The target is a DUF3572 domain-containing protein from an unclassified Shinella, and the sequence used may cover just one domain.

Target sequence: MKSQKDTAAGQDADATAVAILGWLAGEPELLSRFLALTGVSPAEVRSAVNDPGFLAGLLDFLMSHEPTLIAFSEATGIAPEAVVNAHSILSGPFGGGDV

Starting design, an 82-residue minibinder: NEFSEEEKRELEEIFNEIFEIFSKVKSKRLRRILRFAKNSDSFGIKIYFVSFILHFFGEDVDDEKLEKVLKKYIRFLKKARQ

This is the structural model for those sequences.
């Protein structure tokens, strides 16, 4: 099978990370755990999404626990490889991209 | 899993209404994310981006339009899940 171009994945890293937050809105215990790890309060999430480090940490949170990553993928239809690709993009020299 | 053509159209209408409500957000990053999600082929991204906006940014907008869009979105989710 010819490989898919990953242009959409390369362009949608931010959207993938934000979709995780949308999913976590229905998972209050997981959301609370993630926010505690980052030191970000629920009230601060709106400004924190502008920080590529926060978004990269979110992807890392899912990647660090495979059952959580699989649960996210099953709920959203977003492939686990898209999460890994988004993490690579957001954690690299081009994290946040648009400065 | 797959949405019907009617469900796809309804979700795009909801997303367009959200885009209009939040088009004045000052963050360049969030505006870029919103535009990308609007044009995405992934309905998972669209649905959960809508959930993100409504959950984390809903209190910033005291707008009758936002309440109406939220009700549409909740009705959509109930229908889509059966």
């Amino acid at each position: 099978m010819k490989s898919q171009k990953d242009t959409a994945a390369g362009q949608d890293a931010d959207a993938t990370a934000v979709a995780i937050l949308g999913w976590l809105a229905g998972e209050p215990e997981l959301l609370s755990r993630f926010l505690a790890l980052t030191g970000v309060s629920p009230a601060e999430v709106r400004s924190a999404v502008n920080d590529p480090g926060f978004l990269a940490g979110l992807l890392d949170f899912l990647m660090s626990h495979e059952p959580t990553l699989i649960a996210f993928s099953e709920a959203t239809g977003i492939a686990p490889e898209a999460v890994v690709n988004a993490h690579s993009i957001l954690s690299g020299p081009f994290g946040g991209g648009d400065v | 899993n797959e949405f019907s053509e009617e469900e796809k159209r309804e979700l795009e209408e909801i997303f367009n209404e959200i885009f209009e409500i939040f088009s004045k957000v000052k963050s360049k990053r969030l505006r870029r994310i919103l535009r990308f999600a609007k044009n995405s082929d992934s309905f998972g991204i669209k649905i959960y981006f809508v959930s993100f906006i409504l959950h984390f940014f809903g209190e910033d907008v005291d707008d009758e339009k936002l309440e109406k869009v939220l009700k549409k979105y909740i009705r959509f989710l109930k229908k889509a899940r059966q």

The site was mostly helical. Target residues A15, V18, A19, L21, G22, A25 and V49 formed a largely nonpolar surface, accompanied by the acidic D12 and D14, the basic R46 and the polar N50. All structures and outcomes here were computed, and none was measured. Each step edited the current lead, initially the starting design.

## Step 1: F52Y/D60Q

Binder F52, on helix 3, lay against target V18, L21 and V49, and loop residue D60 formed a salt bridge with target R46. The predicted affinity of F52Y/D60Q trailed far behind that of the starting design, which was kept. The variant could not be placed reliably. A hydroxyl among nonpolar groups or the missing charge could have been responsible.

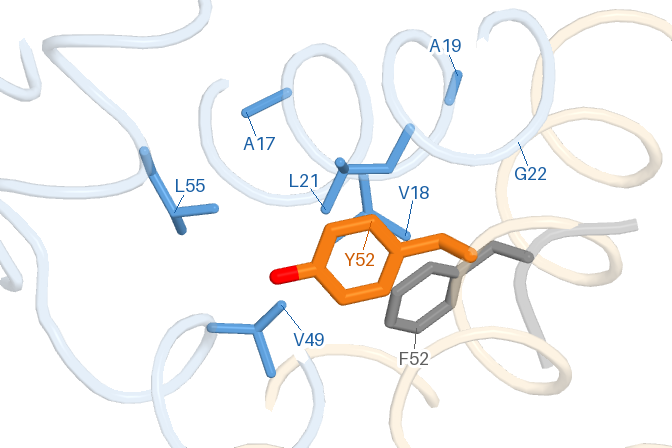
F52Y near target V18, L21 and V49, laid onto the earlier pose, with the old side chain gray, the new one orange and target residues blue. Dashes in these pictures mark polar contacts in a single prediction; the text goes by what most predictions agree on, which may be fewer bonds.

## Step 2: I45F

Binder I45, on helix 3, touched target I78. The I45F variant was predicted to bind more strongly and became the current lead. The ring kept I78 and reached target A15 and A19, probably covering more of the surface their small side chains left open. Binder R32 also gained a salt bridge to target D14, and binder F57 reached target V49.

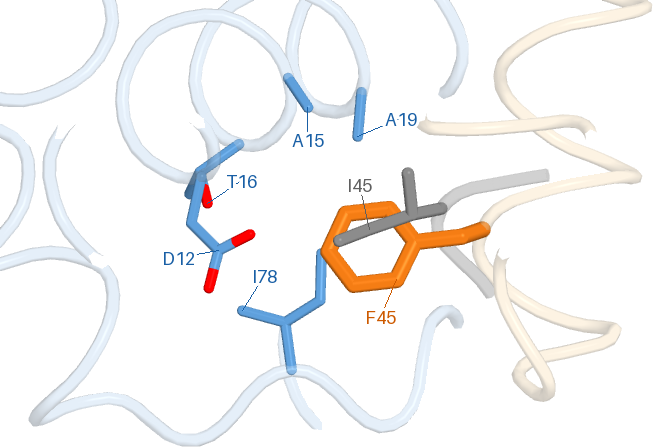
I45F beside target A15, A19 and I78.

## Step 3: G44M/F45L

Binder G44 grazed target T76, while F45 covered target A15, A19 and I78. Against the target, the G44M/F45L form was predicted to perform worse than the current lead and was dropped. M44 only brushed target A75, and L45 only brushed A19. Thinner packing may have mattered, though neither edit could be blamed individually.

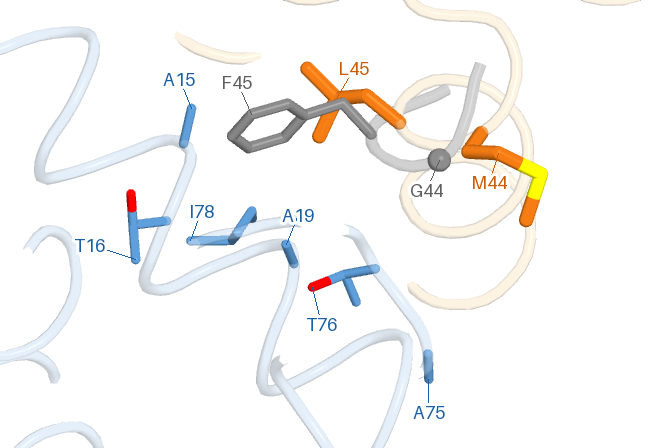
G44M/F45L with target A15, A19, A75, T76 and I78.

## Step 4: I33N/F52I

Binder I33, on helix 2, rested on target D14, A15 and V18, and F52 shared V18. The computed affinity of I33N/F52I fell far below that of the current lead, which stayed. No dependable binding arrangement emerged. A polar amide and a smaller, branched side chain may together have undone the packing around V18.

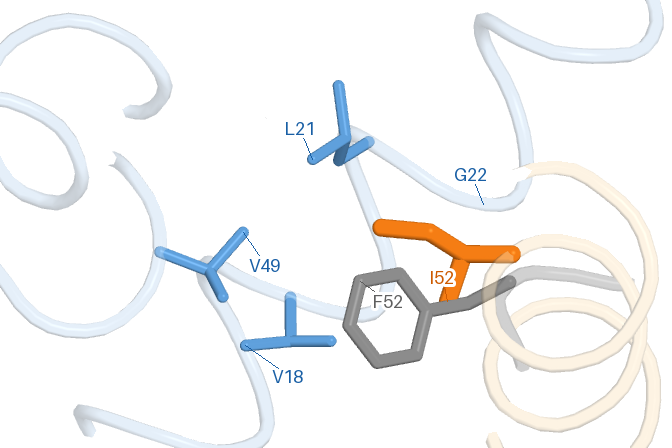
F52I among target V18, L21, G22 and V49.

## Step 5: F52L

This edit changed only binder F52, the ring spanning target V18, L21 and V49. The F52L variant was predicted to bind much less strongly and was set aside. Its position on the target was uncertain. Since leucine is also hydrophobic, the result suggested that the ring's size and flat shape mattered.

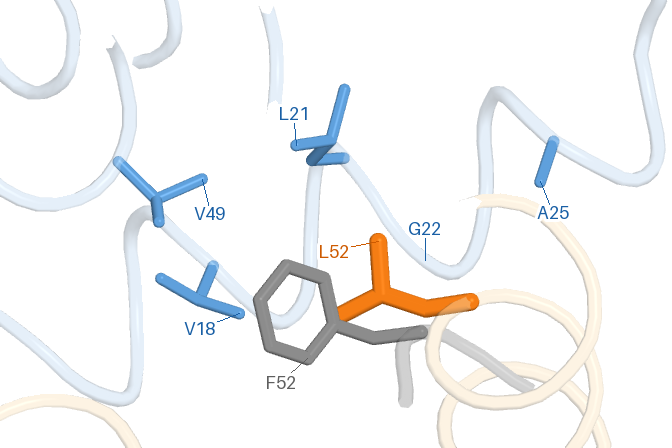
F52L near target V18, L21, A25 and V49.

## Step 6: F45K/Y48W/F52I

Along binder helix 3, F45 touched target A15, A19 and I78; Y48 touched target W23, A75 and T76; and F52 touched target V18, L21 and V49. The F45K/Y48W/F52I form performed far worse in prediction than the current lead and was discarded. It yielded no trustworthy complex. Losing F52 might have been enough, so little could be learned about the lysine or tryptophan.

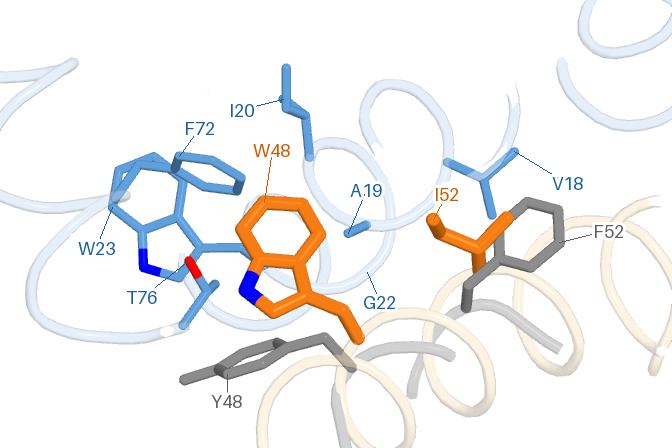
Y48W/F52I, laid onto the earlier pose, near target V18, W23 and T76.

## Step 7: R29M

Binder R29, on helix 2, formed a salt bridge with target D14. The predicted affinity conferred by R29M was far below that of the current lead, so arginine stayed. The variant could not be docked with confidence. Methionine is long but uncharged, which pointed to the pairing with D14 as the likely missing ingredient.

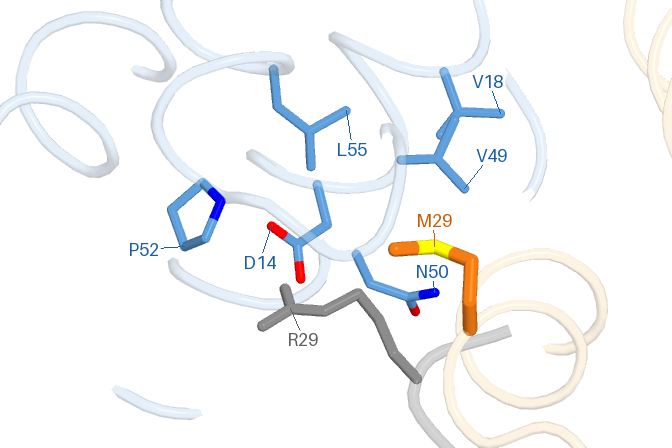
R29M with target D14, N50 and P52.

## Step 8: I33K/F45L

Binder I33 sat on target D14, A15 and V18, and F45 on target A15, A19 and I78. The I33K/F45L variant was expected to bind about as strongly as the current lead, and did not replace it.

K33 paired with target D14, lay along V18 and V49, and hydrogen-bonded to the V49 backbone, while L45 skimmed target A15. However, binder R29 and R32 lost their bridges to D14, and binder S27 lost its hydrogen bond to target N50. The lysine seemed to exchange one set of polar contacts for another.

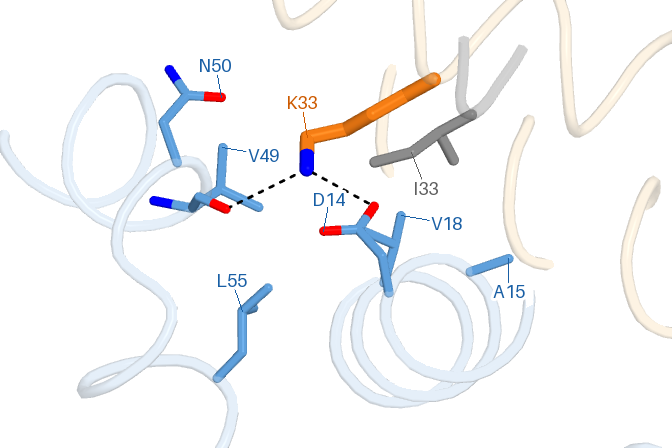
I33K near target D14, V18 and V49.

## Step 9: F49V/H55F/F57L

On binder helix 3, F49 touched target V18, H55 touched target A25, and F57 touched target R46 and V49. The F49V/H55F/F57L form was predicted to outperform the current lead and took its place.

V49 of the binder settled on target A19, F55 reached target L31 as well as A25, and L57 kept R46, against which binder D60 also packed. A more hydrophobic ring at 55 or less crowding at 49 and 57 could have helped, but the edits were never separated.

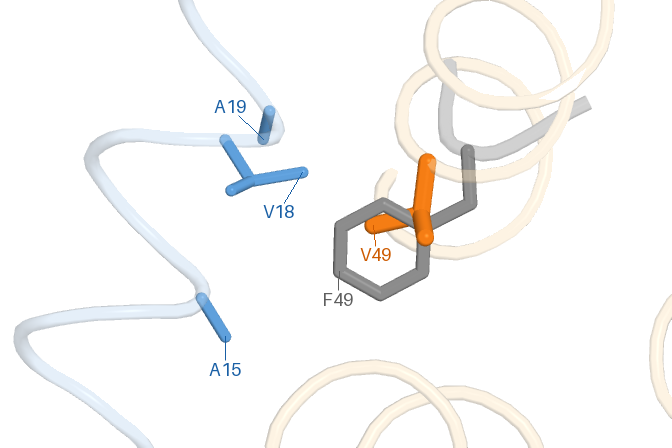
F49V beside target A15, V18 and A19.

## Step 10: E59N

Binder E59, in the loop after helix 3, made only glancing contact with target R46. The modelled affinity of E59N trailed the current lead's by a wide margin, and glutamate was retained. N59 grazed R46 too, so the contacts did not explain the drop. Weaker electrostatic attraction to the arginine was one possibility.

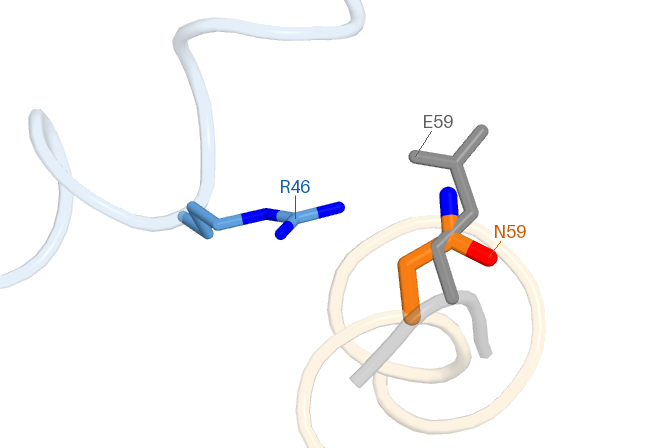
E59N next to target R46.

## Step 11: R29Y/I33V/L57E

Binder R29 paired with target D14 and leaned on N50 and P52, I33 met target D14, A15 and V18, and L57 lay against target R46. The R29Y/I33V/L57E variant was predicted to bind far less strongly and was not kept. Its placement was unresolved. Losing the charge at 29 was a plausible cause, given step 7, though the other edits may have contributed.

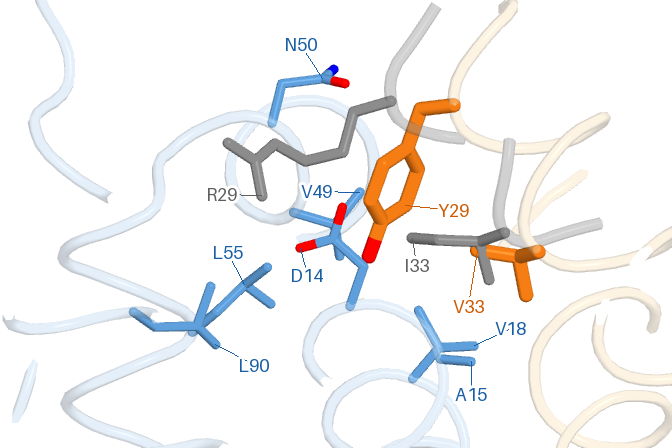
R29Y/I33V near target D14, A15, V18 and N50.

## Step 12: L30Y

Binder L30, on helix 2, rested against target V49. In the prediction, the L30Y form performed much worse than the current lead, which remained in place. Y30 made a hydrogen bond to target N50 but gave up V49. Binder S27, S51 and F55 also lost their contacts with target N50, G22 and L31, respectively. The bulkier ring probably shifted the binder enough to outweigh its new bond.

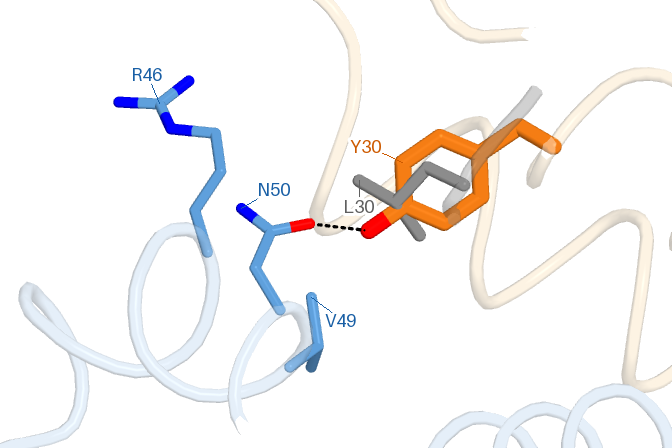
L30Y with target R46, V49 and N50.

## Step 13: L30A/F52Q/F56I

Binder L30 and F52 both touched target V49, with F52 also on V18 and L21. Binder F56 lay on target L21, L31 and V45 and made a backbone hydrogen bond to R46. The predicted affinity of L30A/F52Q/F56I fell far short of the current lead's, and the edits were dropped. No credible binding geometry was found, probably because so much nonpolar bulk was removed at once.

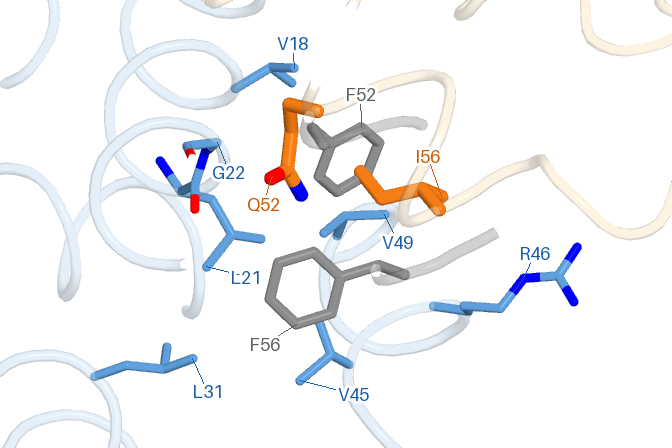
F52Q/F56I among target V18, L21, L31, V45 and V49.

## Step 14: F45L/S51N

Binder F45 covered target A15, A19 and I78, and S51, further along helix 3, sat against target G22. The F45L/S51N variant was predicted to bind more strongly and became the current lead.

L45 kept only A15, N51 stayed on G22, and binder F55 lost target L31, so the contacts did not account for the gain. Asparagine may have fitted better over the glycine, but it was never tried alone. F45L had now appeared in worse, similar and better variants, suggesting that the outcome depended on the accompanying changes.

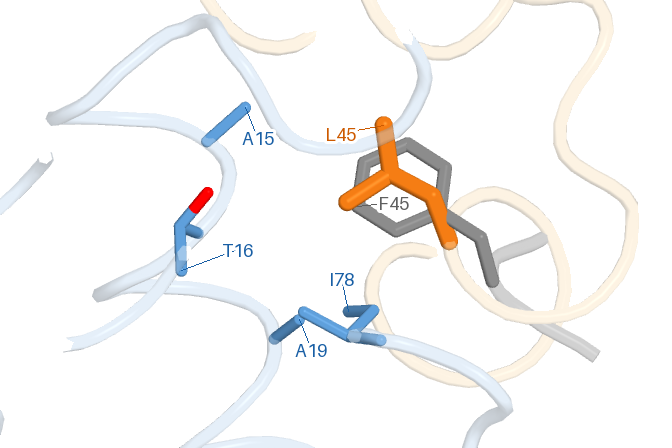
F45L near target A15, T16, A19 and I78.

## Step 15: N16A/V25L/R29M

Binder N16, on helix 1, and V25, in a loop, had no lasting target contact, whereas R29 paired with target D14 and touched N50 and P52. The N16A/V25L/R29M form was computed to perform far worse than the current lead and was set aside. A16 and L25 made no lasting contact either. M29 packed against target D14, V49, N50 and L55, but this apparently could not replace the salt bridge, consistent with step 7.

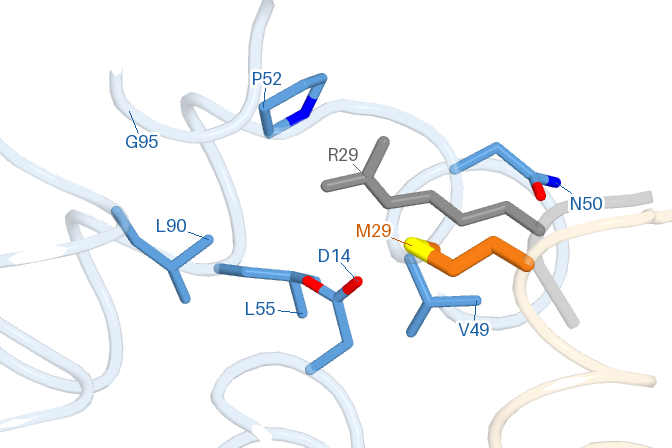
R29M among target D14, V49, N50 and L55.

## Step 16: F52M

Binder F52 still spanned target V18, L21 and V49. The predicted affinity conferred by F52M trailed that of the current lead, so phenylalanine stayed. M52 held V18 and L21 but missed V49, and binder Y48 lost target A75. Methionine's flexibility may have let it fill part of the ring's space, making this loss milder than leucine's, although the backgrounds differed.

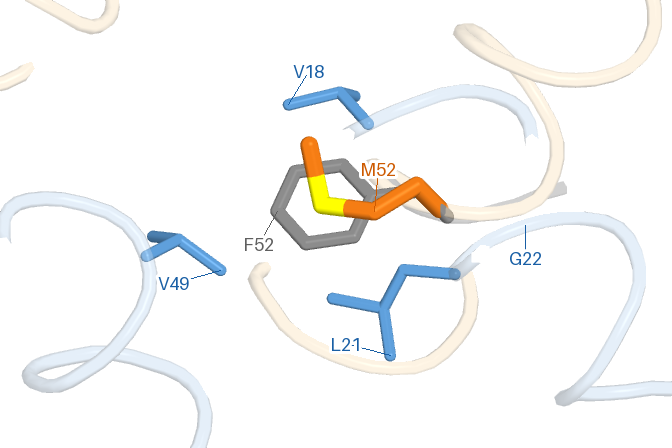
F52M with target V18, L21, G22 and V49.

## The final design

The best design overall came from step 14 and differed from the start by I45L/F49V/S51N/H55F/F57L. It was predicted to bind far better than the starting design, with a confidently modelled interface.

Final sequence: NEFSEEEKRELEEIFNEIFEIFSKVKSKRLRRILRFAKNSDSFGLKIYVVNFILFFLGEDVDDEKLEKVLKKYIRFLKKARQ

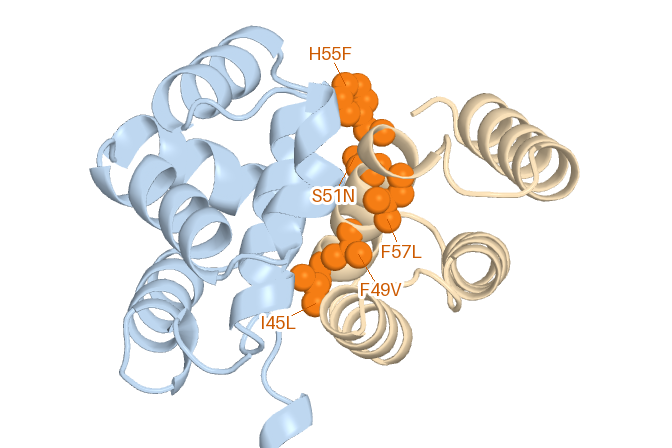
The final complex, with the target pale blue, the binder pale orange and side chains that differ from the start as orange spheres.

## What the target wants

The predictions favored a hydrophobic center built on binder F52, spanning target V18, L21 and V49. Every variant lacking that phenylalanine fared worse. Around it, they favored leucine at binder 30 against target V49. Binder I33, Y48 and F56 also carried the packing, though none was edited alone.

At the edges, the predictions favored complementary charge: binder R29 toward target D14, supported by R32, and binder E59 and D60 toward target R46. Both acids formed salt bridges in the final model, but only E59 was tested separately.

There was more latitude elsewhere on binder helix 3. Position 45 accommodated phenylalanine or leucine depending on context, V49/F55/L57 was favored as a set, and N51 was favored together with L45. The changes to avoid, by these predictions, were replacing F52, neutralizing R29 or E59, and putting a bulky tyrosine at 30.